The target is a type III secretion system chaperone from Pseudochelatococcus lubricantis.

Target sequence: MSTLADPTFLFSEFGRKLGLPDLKLDDNNAIRLTFDDIVIDAQYDPDKRHLILLSVIGNLPAAVDTERYANLLEVNLAGLLVGTGAIGLDRQENRLIYADHLSFEGLEQAAFEEFFRQSVNVAEAWRNLISSREFTADARPDAVSAGEQLASLRV

Starting binder sequence: SDKEEFKKKVQEAREEAEKALSEGNLDGITVSLEVPSKKDPSKTRTVSLRINLEKVAALLKDAKDKEEALKPLFPRVLIFALAFFDAVR

Structure prediction before any mutation:
Amino acid sequence: MSTLADPTFLFSEFGRKLGLPDLKLDDNNAIRLTFDDIVIDAQYDPDKRHLILLSVIGNLPAAVDTERYANLLEVNLAGLLVGTGAIGLDRQENRLIYADHLSFEGLEQAAFEEFFRQSVNVAEAWRNLISSREFTADARPDAVSAGEQLASLRV
Amino acid sequence: SDKEEFKKKVQEAREEAEKALSEGNLDGITVSLEVPSKKDPSKTRTVSLRINLEKVAALLKDAKDKEEALKPLFPRVLIFALAFFDAVR
């Protein structure tokens, strides 16, 4: 045995605590979990011994300008400073997706379960952010107004 | 309110981060607040967020003026932290 971290055992024990019997990866090493309205899709890579986690956050408004994308990216950077995951854009469906990963090297059951709990909280935080008027209203952090030569201080 | 108190703790964390970074202390800064659980108000829940100073230091490694580079970052940390607070509580 090269490690204590066995995906079959980790998911089985997690399922027992959630009241979900037979929680396990499917034949493609994938699993979908739903926590209220947060959907978590995860896939295990046995060669690299890591789990990739994805959660669709939601659709962006139809007309998102450069300022709003810049603001999303700035908050995304801040999110990486307090966590390990990040958002990305699925342009084909115009939706934000939260992504993270978990290494199984030296992974204990408590850390495995905490990863999912935190991922759900963070995904919900992103959903709250893209729905809030505060986030939309702050679409131009440090941006200069048109005609930066003027005394406007939107930066 | 508990959200306003959490906001203040996050705002104070910026100065704490600046001091820790100037001292070479990368242990991180945890902001936490104990609040009533939404699911069971007779119980409490700790909302906790850790700022990873190793990542902050790495991000600012090549900055000519680290204080100026850190300044615009923290309003975004606050935005994220308040959304996280709402998600956890």

All structures here are computer models, and every effect on binding is predicted from them rather than measured.

## Step 1: N52V+V56W

Relative to the parent, initially the starting design, predicted binding of N52V+V56W deteriorates sharply. The parent holds target Leu81 through a backbone hydrogen bond from loop residue Asn52 and packing from Val56 in helix 2. The variant has no reliable pose. Valine may distort the loop, or tryptophan may crowd Leu81.

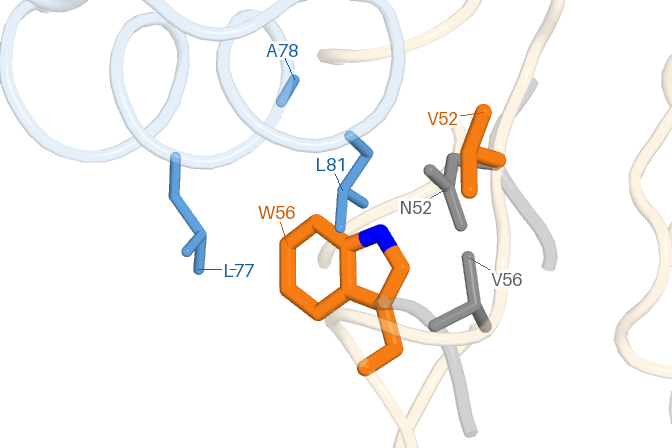
N52V+V56W overlaid on the parent's pose near target Leu77, Ala78 and Leu81, with old side chains gray, new ones orange and target residues blue. The close-ups each come from a single predicted structure, whose polar contacts are dashed; the description keeps to bonds found in a majority of the models.

## Step 2: L73Y+A87R

The L73Y+A87R variant is predicted to bind far more weakly than the parent. In binder helix 3, Leu73 meets target Leu77 and Leu81, while Ala87 lies against target Glu124 and Ala125. Both replacements are larger and more polar and may not fit, although the model cannot place this variant dependably.

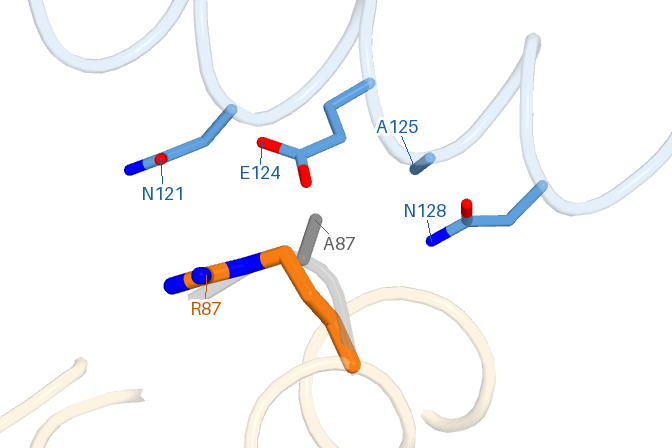
A87R overlaid on the parent's pose beside target Asn121, Glu124, Ala125 and Asn128.

## Step 3: L59V+F80M

With L59V+F80M in place, modelled binding is weaker than the parent's. Binder Leu59 normally touches target Leu77, and Phe80 nestles among target Val75, Gly79, Val82, Val122 and Trp126. No trustworthy pose emerges, but shortening one side chain and removing the other's ring plausibly underfills this hydrophobic surface.

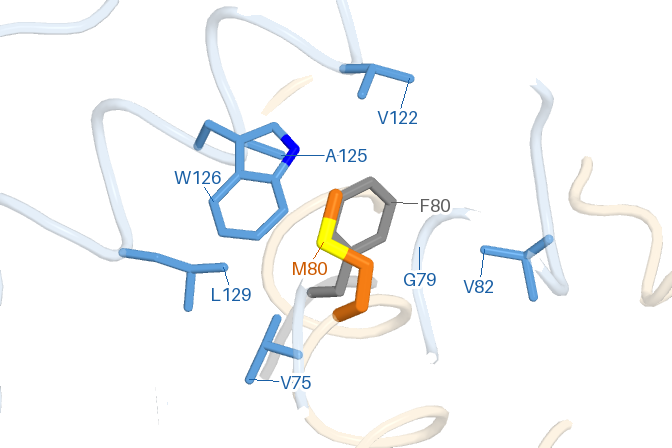
F80M among target Val75, Gly79, Val82, Val122 and Trp126.

## Step 4: A83G+F84Y

The computed effect of A83G+F84Y on binding is unfavorable. In the parent, Ala83 rests on target Ala125 and Leu129, and Phe84 on target Asn121 and Val122. Glycine removes a packing methyl and may loosen helix 3, while tyrosine adds a hydroxyl. The pose is uncertain, and their effects cannot be separated.

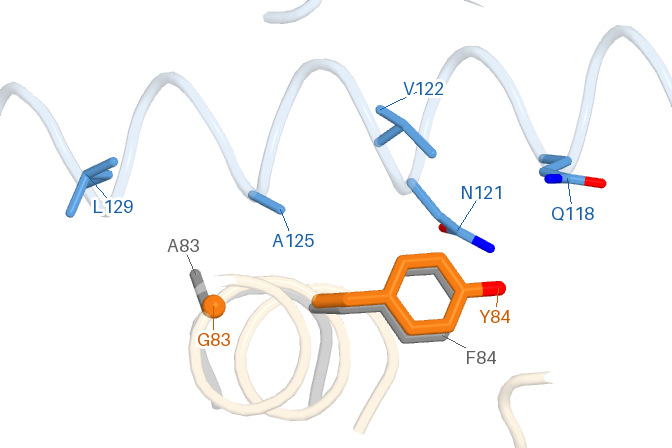
A83G+F84Y near target Gln118, Asn121, Val122, Ala125 and Leu129.

## Step 5: V77M+F84E

The binder is changed by V77M+F84E, with no net effect predicted. Met77 extends valine's contact with target Ala78 to Leu81 and Val82, whereas Glu84 only grazes target Asn121 and Glu124. The binder shifts, with Phe85 gaining target Phe35 and Arg117, and Ala83 losing target Leu129. Gains and losses may cancel, and the parent stays.

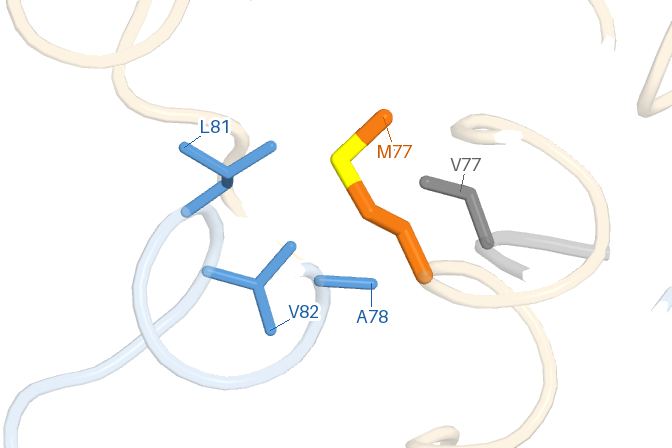
V77M beside target Ala78, Leu81 and Val82.

## Step 6: R50P+K55Q+A87S

R50P+K55Q+A87S probably brings a large loss in predicted affinity. The parent's Lys55 lies on target Leu81 and hydrogen-bonds to the backbone of target Leu80 and Gly83. Binder Arg50 has little contact, but proline could disrupt its strand, and serine makes the small contact at binder position 87 polar. Without a credible pose, the cause remains open.

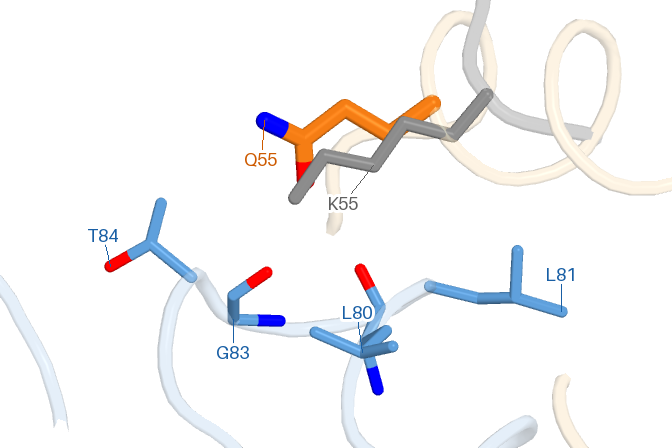
K55Q overlaid on the parent's pose near target Leu80, Leu81, Gly83 and Thr84.

## Step 7: R76F+A83E

For R76F+A83E, predicted binding falls steeply. Binder Arg76 packs against target Glu74 and Val75 and forms a salt bridge with the former, which phenylalanine cannot do. Glutamate at binder position 83 would press a charge against nonpolar target Ala125 and Leu129. These are inferences, since the variant finds no clear pose.

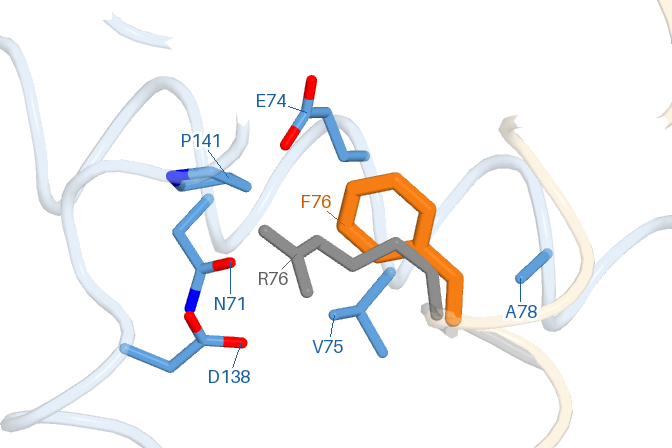
R76F overlaid on the parent's pose near target Glu74, Val75 and Ala78.

## Step 8: F80M+A87I

The F80M+A87I variant is expected to bind much more weakly than the parent. The binder again gives up its Phe80 ring, and a branched side chain replaces the methyl facing target Glu124 and Ala125. Its placement is unreliable, but underfilling one site and crowding another would fit the result.

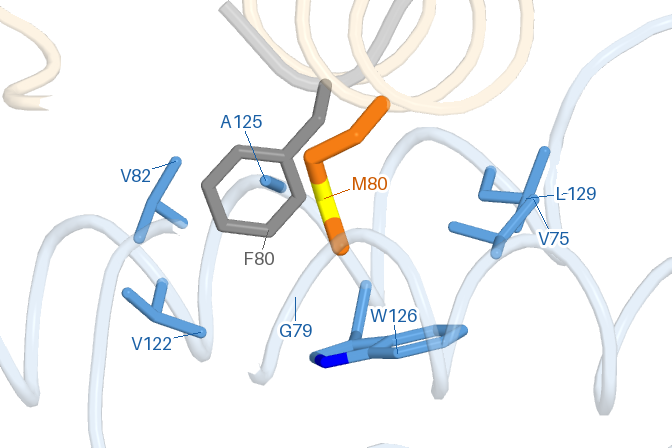
F80M with target Val75, Val82, Val122, Trp126 and Leu129.

## Step 9: I79M+F84Y

With I79M+F84Y, predicted binding is stronger, and this variant becomes the parent. Met79 keeps isoleucine's contact with target Val75 and also reaches Phe135. Tyr84 preserves the packing on target Asn121 and Val122, adds Gln118 and Ala125, and hydrogen-bonds to Gln118. Either substitution could contribute. Tyrosine's presence here suggests that glycine was the liability in step 4.

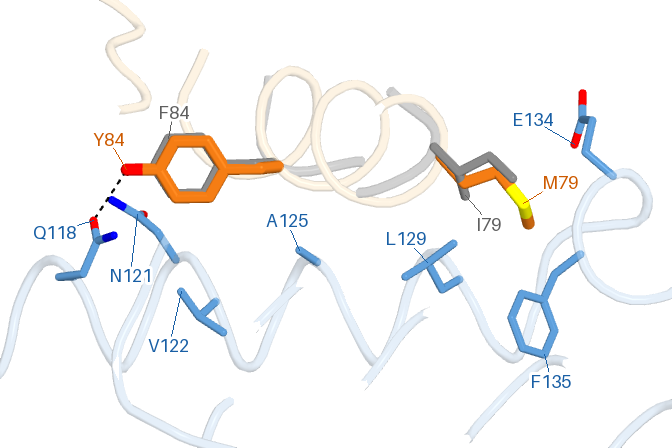
I79M+F84Y near target Gln118, Asn121, Val122, Ala125 and Phe135.

## Step 10: Q11V+A83Y+Y84L

Q11V+A83Y+Y84L has a strongly unfavorable computed effect and leaves the pose unresolved. Binder Gln11, in helix 1, has no lasting target contact. Leu84 cannot reproduce tyrosine's hydrogen bond to target Gln118, and Tyr83 may be too large for the space alanine occupies against target Ala125 and Leu129.

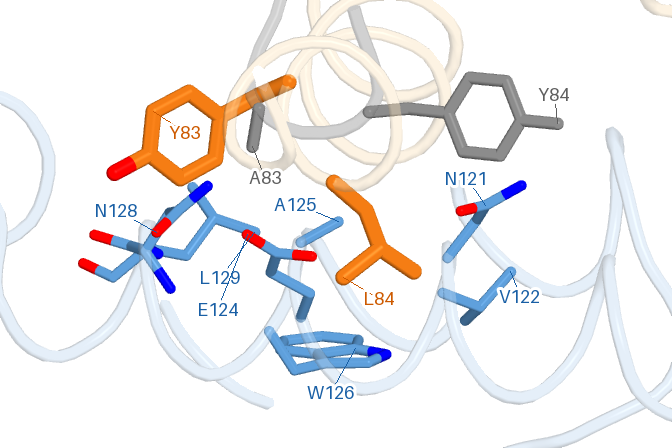
A83Y+Y84L overlaid on the parent's pose near target Asn121, Val122, Ala125 and Leu129.

## Step 11: K71F+A83F

The binder next receives K71F+A83F, and severe impairment of binding is predicted. Its Lys71 does not steadily touch the target, so suspicion falls on the ring replacing Ala83, though no firm pose confirms this. Target Ala125 and Leu129 seem to suit a methyl better than something smaller, bulkier or charged.

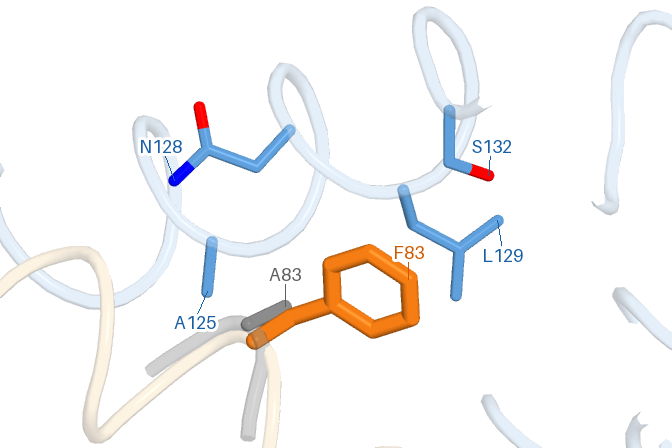
A83F beside target Ala125, Asn128, Leu129 and Ser132.

## Step 12: K55E+P75S

K55E+P75S probably makes no real difference to predicted affinity, so the parent is retained. Glu55 loses lysine's hydrogen bonding to the target backbone and only brushes Leu81. Binder position 75 makes no steady contact either way, while Phe80 gains target Thr84. Lysine's hydrogen bonds thus appear dispensable in this setting.

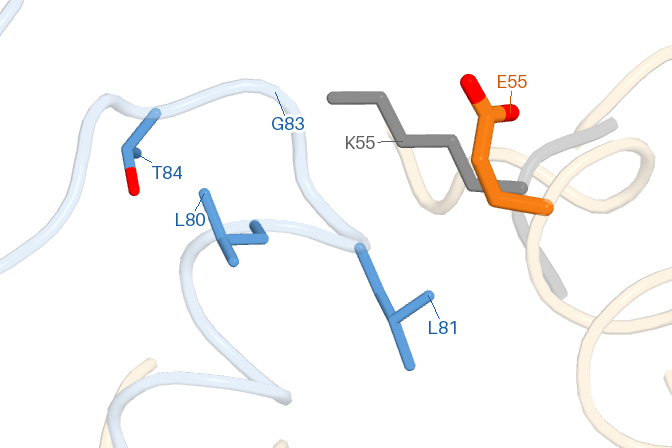
K55E near target Leu80, Leu81, Gly83 and Thr84.

## Step 13: L59F+F80M

Relative to the parent, modelled binding of L59F+F80M deteriorates greatly. Phe59 still meets target Leu77, and binder Met79 gains target Leu153. Met80, however, retains only target Trp126, losing Val75, Gly79, Val82 and Val122. The flexible chain apparently cannot span the pocket as the ring does, consistent with steps 3 and 8.

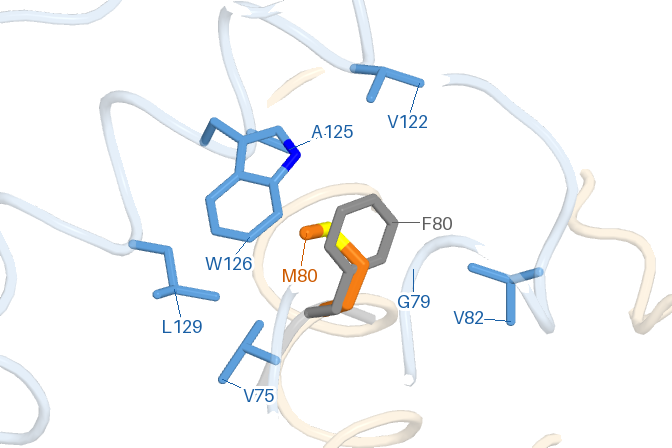
F80M amid target Val75, Gly79, Val82, Val122 and Trp126.

## Step 14: T44I+L73I+M79I

The T44I+L73I+M79I variant is predicted to bind more strongly and becomes the parent. Binder position 44, in strand 2, remains without steady contact. Ile73 grazes target Leu81, where leucine grazed both Leu77 and Leu81. Restored Ile79 keeps target Val75 but gives up Phe135, so that extra reach seems unnecessary. The contacts do not explain the gain.

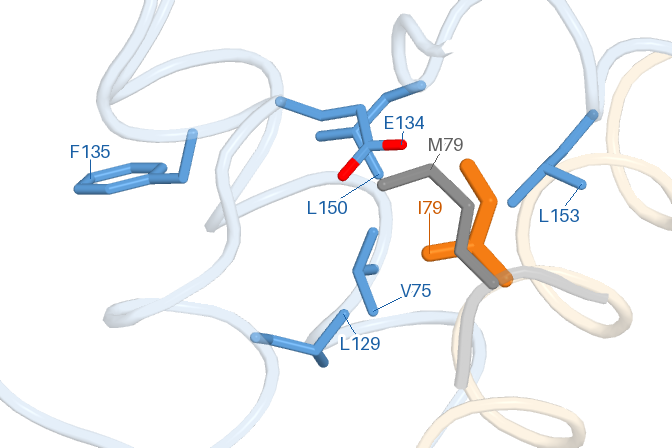
M79I near target Val75, Leu129, Phe135 and Leu153.

## Step 15: E18Q+T30N+R45K

With E18Q+T30N+R45K, computed binding is about the same, and the parent stands. Binder positions 18 and 30 lack steady target contacts before and after. Lys45 avoids arginine's close approach to the like-charged target Arg117, while binder Ile51 loses target Val82. Neither difference shows a net effect.

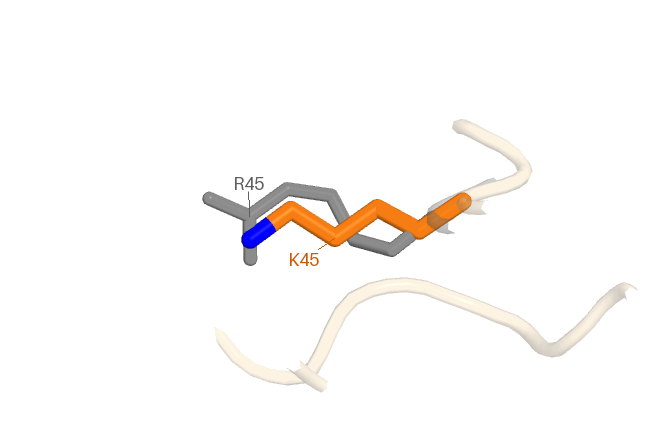
R45K, with no target residue close enough to be drawn.

## Step 16: K39Y+N52Y+K71M

The predicted effect of K39Y+N52Y+K71M is highly unfavorable, and no convincing pose is found. Tyrosine cannot keep the salt bridge from binder loop residue Lys39 to target Asp36. Replacing Asn52 may, as in step 1, disturb the backbone bond to target Leu81. Binder Lys71 has no steady contact to lose.

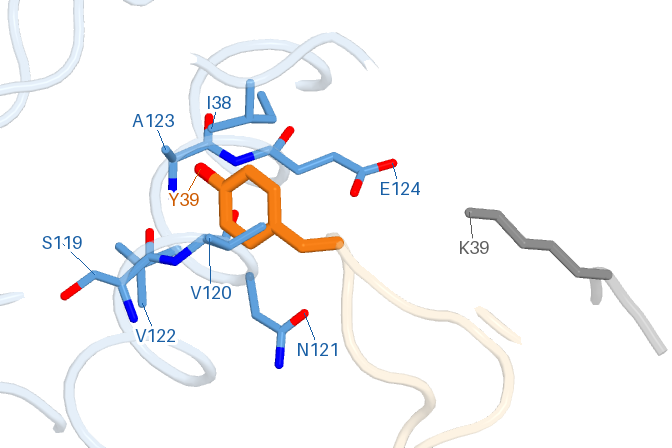
K39Y overlaid on the parent's pose near target Ile38, Val120, Asn121 and Glu124.

## Step 17: P72S+R76G

The binder is changed by P72S+R76G, and enhanced binding is predicted, so both substitutions are kept. Ser72 lightly touches target Glu74, which proline did not steadily reach. Gly76 gives up the salt bridge and only skims target Glu74, Val75 and Ala78, while binder Ile51 loses target Val82. These contacts do not account for the improvement, though helix 3 may settle more comfortably.

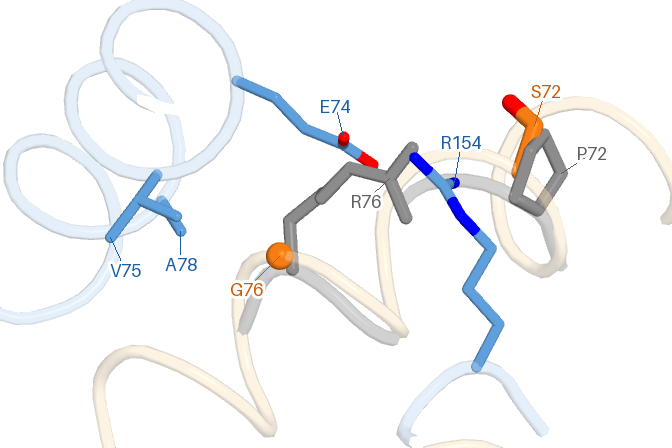
P72S+R76G near target Glu74, Val75, Ala78 and Arg154.

## What the target favors

The best design is that of step 17. It carries T44I+P72S+L73I+R76G+F84Y, has a confidently modelled interface, and is predicted to bind far better than the start.

Final binder sequence: SDKEEFKKKVQEAREEAEKALSEGNLDGITVSLEVPSKKDPSKIRTVSLRINLEKVAALLKDAKDKEEALKSIFPGVLIFALAYFDAVR

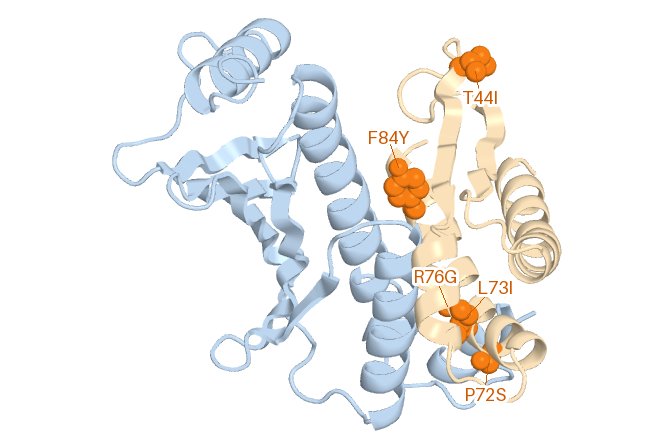
The final complex, with the target pale blue, the binder pale orange and side chains that differ from the start as orange spheres.

The predictions favor a largely hydrophobic interface built on binder helix 3, although every substitution was tested alongside others. Phe80 supplies a ring for the pocket of target Val75, Gly79, Val82, Val122 and Trp126. Tyr84 combines packing on target Asn121 and Val122 with a hydrogen bond to Gln118. Alanine suits binder positions 83 and 87, which lie against target Ala125.

Around this core, aliphatic side chains are favored. Binder Val77, Leu78 and Ile79 meet target Ala78, Leu153 and Val75, respectively. Binder Leu49, Val56 and Leu59 cover target Val82, Leu81 and Leu77, and Asn52 holds the backbone of target Leu81.

The models argue against methionine at binder position 80, against glycine, bulk or added polarity at 83 and 87, and against replacing Asn52. Neither the salt bridge to target Glu74 nor the hydrogen bonds of binder Lys55 appear essential.